The target is a universal stress protein from Bacillales.

Target sequence: MYNKILVAFDGSAASARALHHAAKLGKTVGTEKLTILHVNREIPMPEPALNIDLDQLLDEENQEILTPAIQFLSESNVNYEVHTFHGEPAHVIINYASEHHYDVIVMGSRGKGLIKEALLGSVSNKVAHSAHCPVLIVK

Starting minibinder sequence: GYSPEEEAQIAYLTAWNLRMTREKLEEAEVAGGDDAAELQEIAADYEFLARILLKALIRDLNQ

All structures and outcomes here are computed predictions, not laboratory measurements.

## Design 1: Gln40Ser

Is the effect of the binder substitution Gln40Ser on affinity enhancing, neutral or detrimental?

Result: Neutral, as predicted against the starting design. Gln40, in binder helix 2, rests against target Ile115. Serine keeps that contact and hydrogen bonds to the backbone of target Leu114 and Ile115. Binder Glu38 also meets target Ser122, and binder Ala44 meets target Lys112 and Leu114. These additions bring no clear benefit, so the starting design remains the current lead.

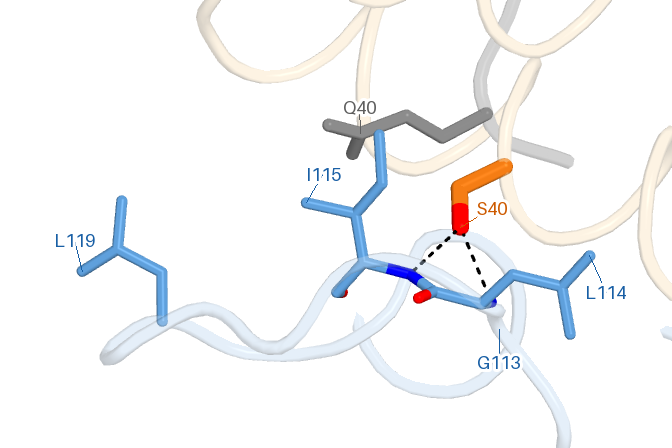
Gln40Ser, with the old side chain in gray, the new one in orange, and target Gly113, Leu114, Ile115 and Leu119 in blue. These views use one predicted model apiece and draw its polar contacts as dashes; the text goes by what most predictions agree on, which may be fewer bonds.

## Design 2: Lys55Arg

How does the Lys55Arg variant bind the target compared with the current lead?

Result: It is predicted to bind more weakly. Lys55, in binder helix 2, forms salt bridges with target Glu61 and Glu64. Arginine keeps the positive charge, but the variant cannot be placed reliably on the target. Its longer, broader side chain may fit this acidic pair less well. Lysine stays.

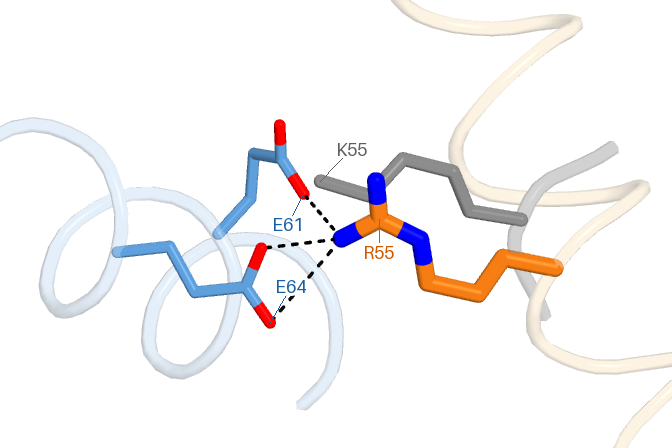
Lys55Arg beside target Glu61 and Glu64.

## Design 3: Gln9Met

Is Gln9Met harmful or helpful to the complex with the target?

Result: Harmful, according to the prediction. Gln9, in binder helix 1, only grazes target Leu50, and the methionine variant has no dependable modelled position. So slight a contact does not explain the loss. Glutamine is kept.

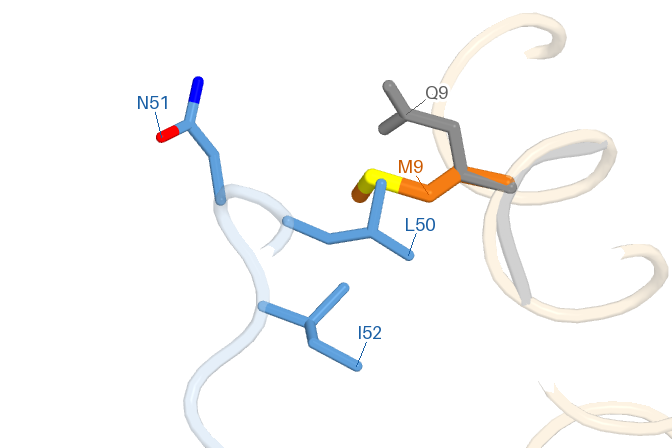
Gln9Met, overlaid on the earlier design's pose, with target Leu50, Asn51 and Ile52.

## Design 4: Ala56Ile

Is Ala56Ile harmful or helpful?

Result: Harmful, the prediction suggests. Ala56, in binder helix 2, sits against Leu57 in a target helix. How the isoleucine variant docks is uncertain, but a bulky, branched side chain may crowd a spot where a methyl group fits. Alanine remains.

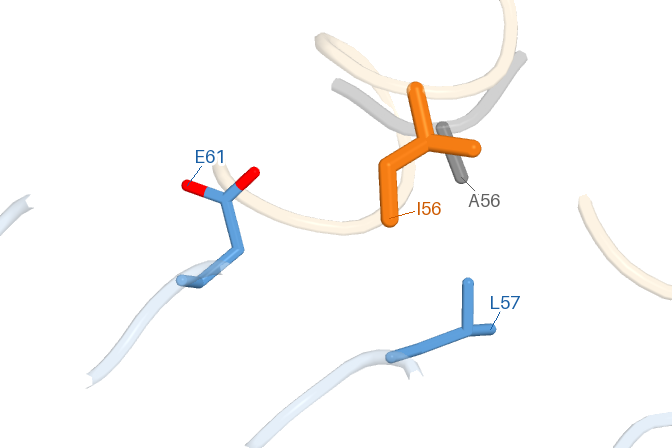
Ala56Ile with target Leu57 and Glu61.

## Design 5: Arg51Val

Is Arg51Val enhancing, neutral or detrimental for affinity?

Result: Neutral for predicted affinity. Arg51, in binder helix 2, lies near target Lys112, another positive charge. Valine removes that pairing and makes no lasting target contact of its own. Any repulsion is probably minor, and the current lead keeps arginine.

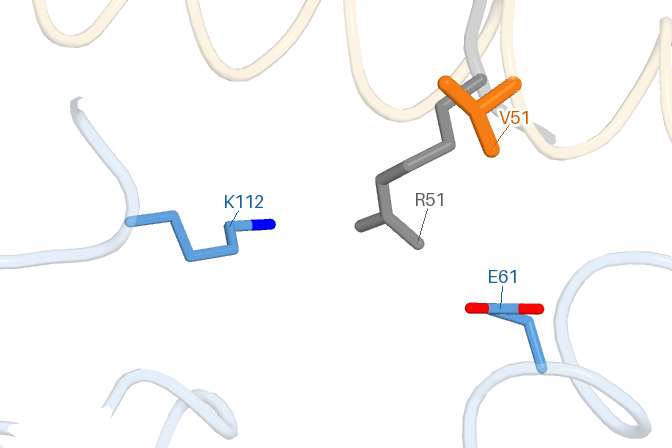
Arg51Val with target Glu61 and Lys112.

## Design 6: Leu25Gln

How does binding with Leu25Gln compare with that of the current lead?

Result: It is expected to be weaker. Leu25, in binder helix 1, makes a hydrophobic contact with Leu114 in a target loop. The glutamine variant's placement is unresolved, though a polar amide is plausibly a poorer partner for that leucine. The substitution is dropped.

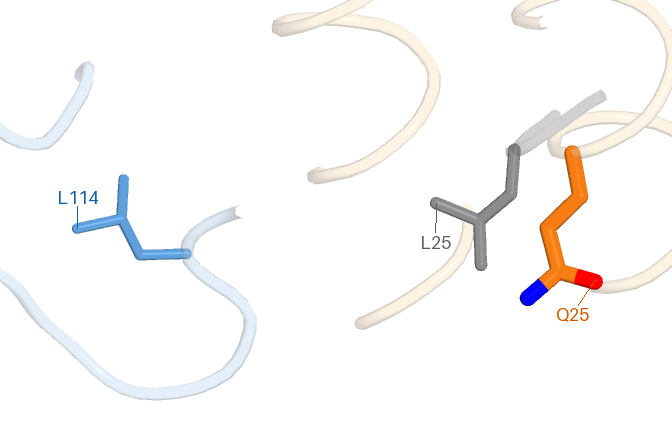
Leu25Gln beside target Leu114.

## Design 7: Ala43Phe

Does Ala43Phe harm or help the complex with the target?

Result: It harms the modelled complex. Ala43, in binder helix 2, has no consistent contact with the target, and the phenylalanine variant yields no trustworthy arrangement. The contacts leave the cause open. Alanine stays.

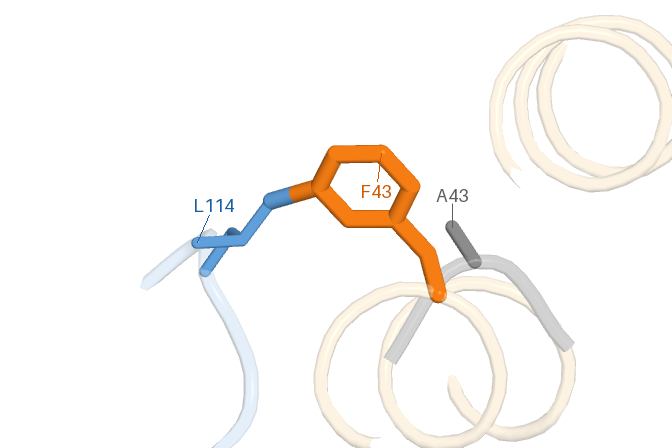
Ala43Phe with target Leu114.

## Design 8: Leu49Tyr

Is Leu49Tyr harmful or helpful?

Result: Helpful, going by the prediction. Leu49, in binder helix 2, touches target Ile43. Tyrosine keeps that contact, reaches target Met45, Leu54 and Leu58, and hydrogen bonds to the backbone of target Arg41. Its ring seems to fill a hydrophobic space between the target's loop and helix, while its hydroxyl offers a polar anchor.

Elsewhere, binder Gln9, Trp16 and Glu41 gain contacts with target Ile52, Met45 and Gly121, respectively. This design becomes the current lead.

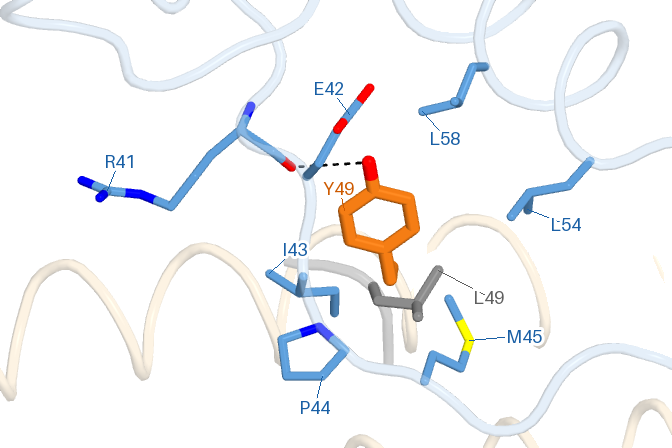
Leu49Tyr among target Arg41, Ile43, Met45, Leu54 and Leu58.

## Design 9: Ala36Leu

Is the effect of Ala36Leu on affinity enhancing, neutral or detrimental?

Result: Strongly detrimental in the prediction. Ala36, in binder helix 2, makes no stable target contact, and the leucine variant cannot be positioned with confidence. Nothing in the contacts accounts for so large a drop. The current lead keeps alanine.

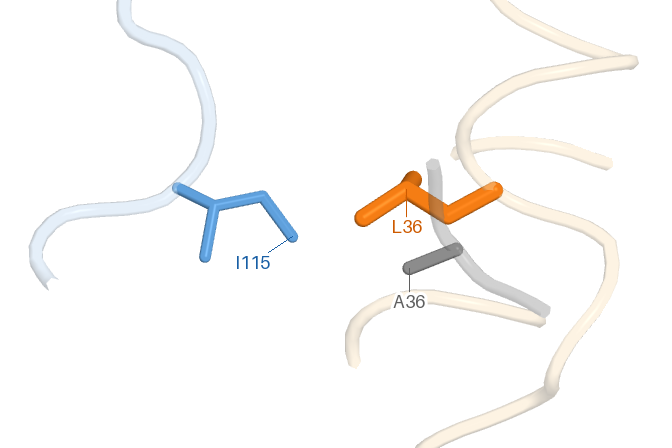
Ala36Leu, overlaid on the earlier design's pose, with target Ile115.

## Design 10: Trp16Phe

How does the Trp16Phe variant bind compared with the current lead?

Result: Its computed binding is weaker. Trp16, in binder helix 1, spans Pro44, Met45 and Pro46 of a target loop. Phenylalanine holds only target Pro46, although binder Asn17 picks up target Met45. The smaller ring probably covers too little of this nonpolar stretch, and tryptophan is retained.

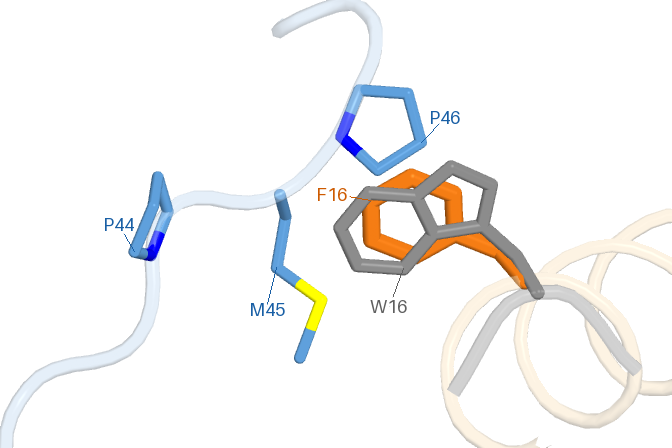
Trp16Phe against target Pro44, Met45 and Pro46.

## Design 11: Leu53Tyr

Is Leu53Tyr harmful or helpful to the complex?

Result: Helpful to the predicted complex. Leu53, in binder helix 2, only brushes target Met45, Leu54 and Leu57. Tyrosine settles against both of those leucines, and binder Tyr46 gains a hydrogen bond to the backbone of target Pro44. The larger side chain likely closes a gap that leucine leaves. Leu53Tyr joins Leu49Tyr in the current lead.

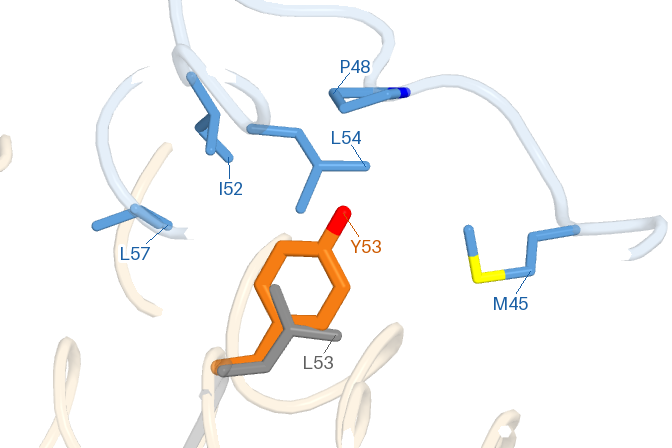
Leu53Tyr among target Met45, Pro48, Ile52, Leu54 and Leu57.

## Design 12: Glu6Ile

Is Glu6Ile harmful or helpful?

Result: Harmful, it appears from the prediction. Glu6, in binder helix 1, skims target Leu50, Asn51 and Ile52. Isoleucine makes fuller contact with the latter two, so the contacts do not explain the decline. A charged side chain may simply suit this lightly engaged position better. Glutamate stays.

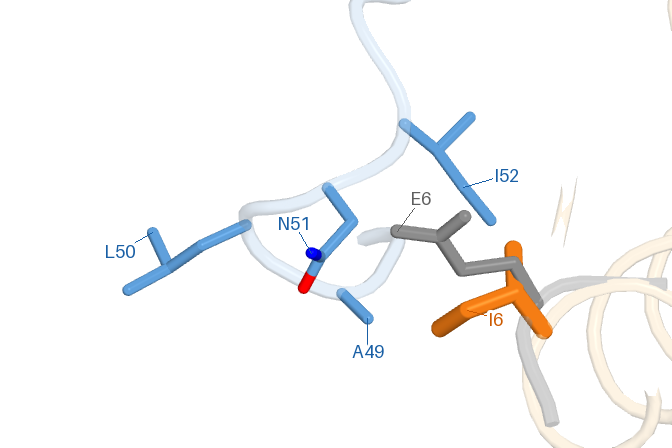
Glu6Ile with target Ala49, Leu50, Asn51 and Ile52.

## Design 13: Asp45Ala

Is Asp45Ala enhancing, neutral or detrimental for affinity?

Result: Enhancing for predicted affinity. In the current lead, Asp45 of binder helix 2 lies against target Arg41 and forms salt bridges with it and target Lys112. Alanine gives up both bridges, still touches Arg41 and adds target Ile43. Binder Gln40 gains contact with target Ile115, while binder Ala44 loses target Lys112.

The bridges may not repay the cost of stripping water from aspartate, and alanine also generally favors a helix. Asp45Ala is carried forward.

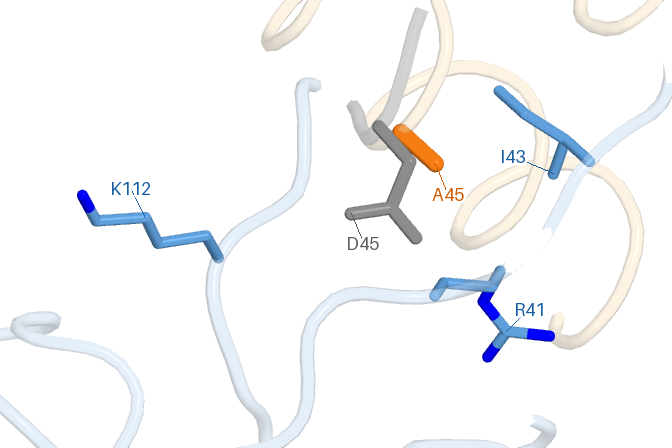
Asp45Ala with target Arg41, Ile43 and Lys112.

## Design 14: Glu38Gln

How does the Glu38Gln variant bind relative to the current lead?

Result: It is predicted to bind about as well. Glu38, in binder helix 2, forms a salt bridge with target Lys126. Uncharged glutamine makes only glancing contact with target Ser122 and Lys126, and binder Glu41 loses its hydrogen bond to the backbone of target Val123. These interactions seem to add little overall. The current lead is unchanged.

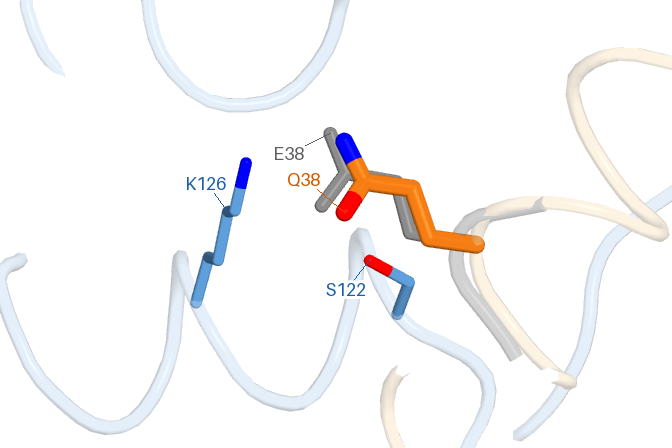
Glu38Gln beside target Ser122 and Lys126.

## Design 15: Ile10Leu

Does Ile10Leu harm or help the complex with the target?

Result: It helps the modelled complex. At position 10 in binder helix 1, both side chains lean on target Ile52, so the contacts show no reason for the gain. Leucine's shape may fit better, or its greater preference for helices may steady the binder. The substitution enters the current lead.

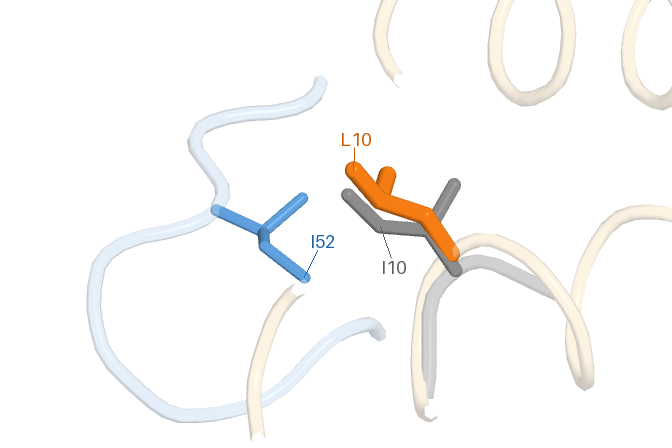
Ile10Leu against target Ile52.

## Design 16: Tyr53Gln

Is Tyr53Gln harmful or helpful?

Result: Very harmful, judging by the prediction. Tyr53, in binder helix 2, covers target Leu54 and Leu57, whereas the glutamine variant has no reliable docked position. Since tyrosine also outperforms leucine here, the site seems to reward both size and a broad nonpolar face. Tyrosine is kept.

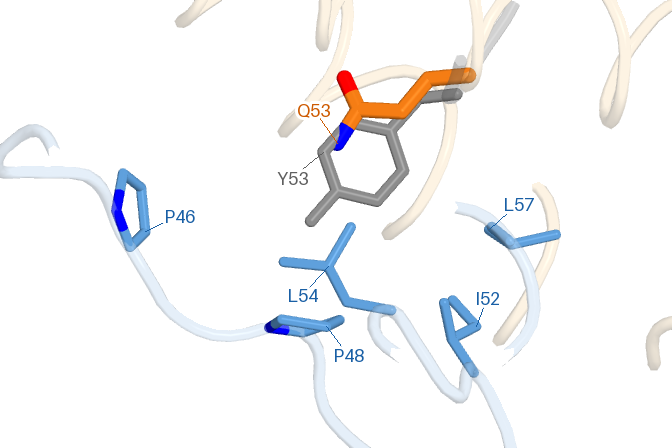
Tyr53Gln, overlaid on the earlier design's pose, with target Pro46, Pro48, Ile52, Leu54 and Leu57.

## Design 17: Ile52Gly

Is the effect of the binder's Ile52Gly on affinity enhancing, neutral or detrimental?

Result: Detrimental, by a large predicted margin. Binder Ile52, in helix 2, nestles against Leu57, Leu58 and Glu61 of a target helix. Where the glycine variant sits is uncertain. Removing the side chain probably leaves a hollow in the interface, and glycine's flexibility may also loosen the binder's helix. Isoleucine stays.

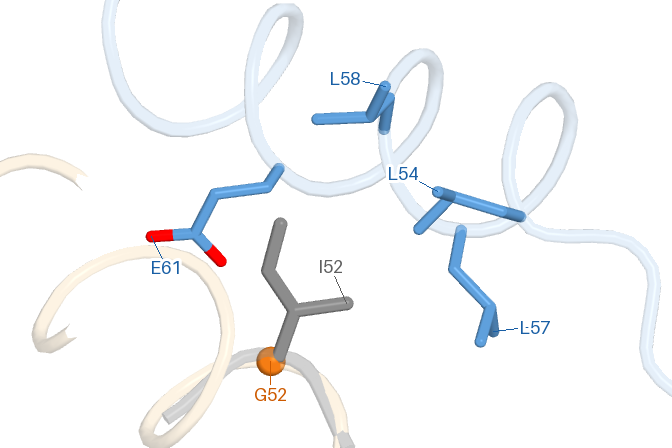
Ile52Gly, overlaid on the earlier design's pose, with target Leu54, Leu57, Leu58 and Glu61.

## Which design ranks highest?

The best design combines Ile10Leu, Asp45Ala, Leu49Tyr and Leu53Tyr. It is predicted to bind far better than the starting design, and its interface is modelled with confidence.

Final sequence: GYSPEEEAQLAYLTAWNLRMTREKLEEAEVAGGDDAAELQEIAAAYEFYARIYLKALIRDLNQ

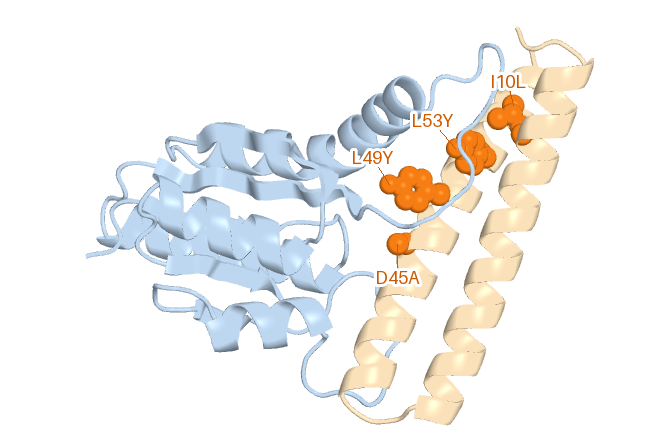
The whole final complex, with the target in pale blue, the binder in pale orange and the side chains that differ from the start as orange spheres.

## What does this target want from a binder?

The predictions favor close hydrophobic packing by binder helix 2 across target Ile43, Met45, Leu54, Leu57 and Leu58. Tyrosine is preferred at binder positions 49 and 53, with Tyr49 also bonding to the target backbone. Binder Ile52 supplies nonpolar bulk alongside Phe48, while small alanines suit positions 45 and 56. In binder helix 1, the favored residues are Leu10 against target Ile52, the broad ring of Trp16 over target Met45 and Pro46, and a nonpolar Leu25.

Polar contacts surround this core in the final model. Binder Lys55 pairs with target Glu61 and Glu64 and is preferred to arginine. Binder Glu41 and Arg59 pair with target Arg41 and Glu60, respectively, though no substitution tests them. Binder Glu6 and Gln9 hydrogen bond to target Asn51 and the backbone of target Ala49. Salt bridges are not automatically an asset: the one at binder position 38 appears dispensable, and position 45 does better with alanine.

The predictions argue most strongly against glycine at binder position 52, glutamine at 53 and leucine at 36. They also disfavor added bulk at 43 and 56, a smaller ring at 16, a polar amide at 25, and the hydrophobic replacements tried at 6 and 9.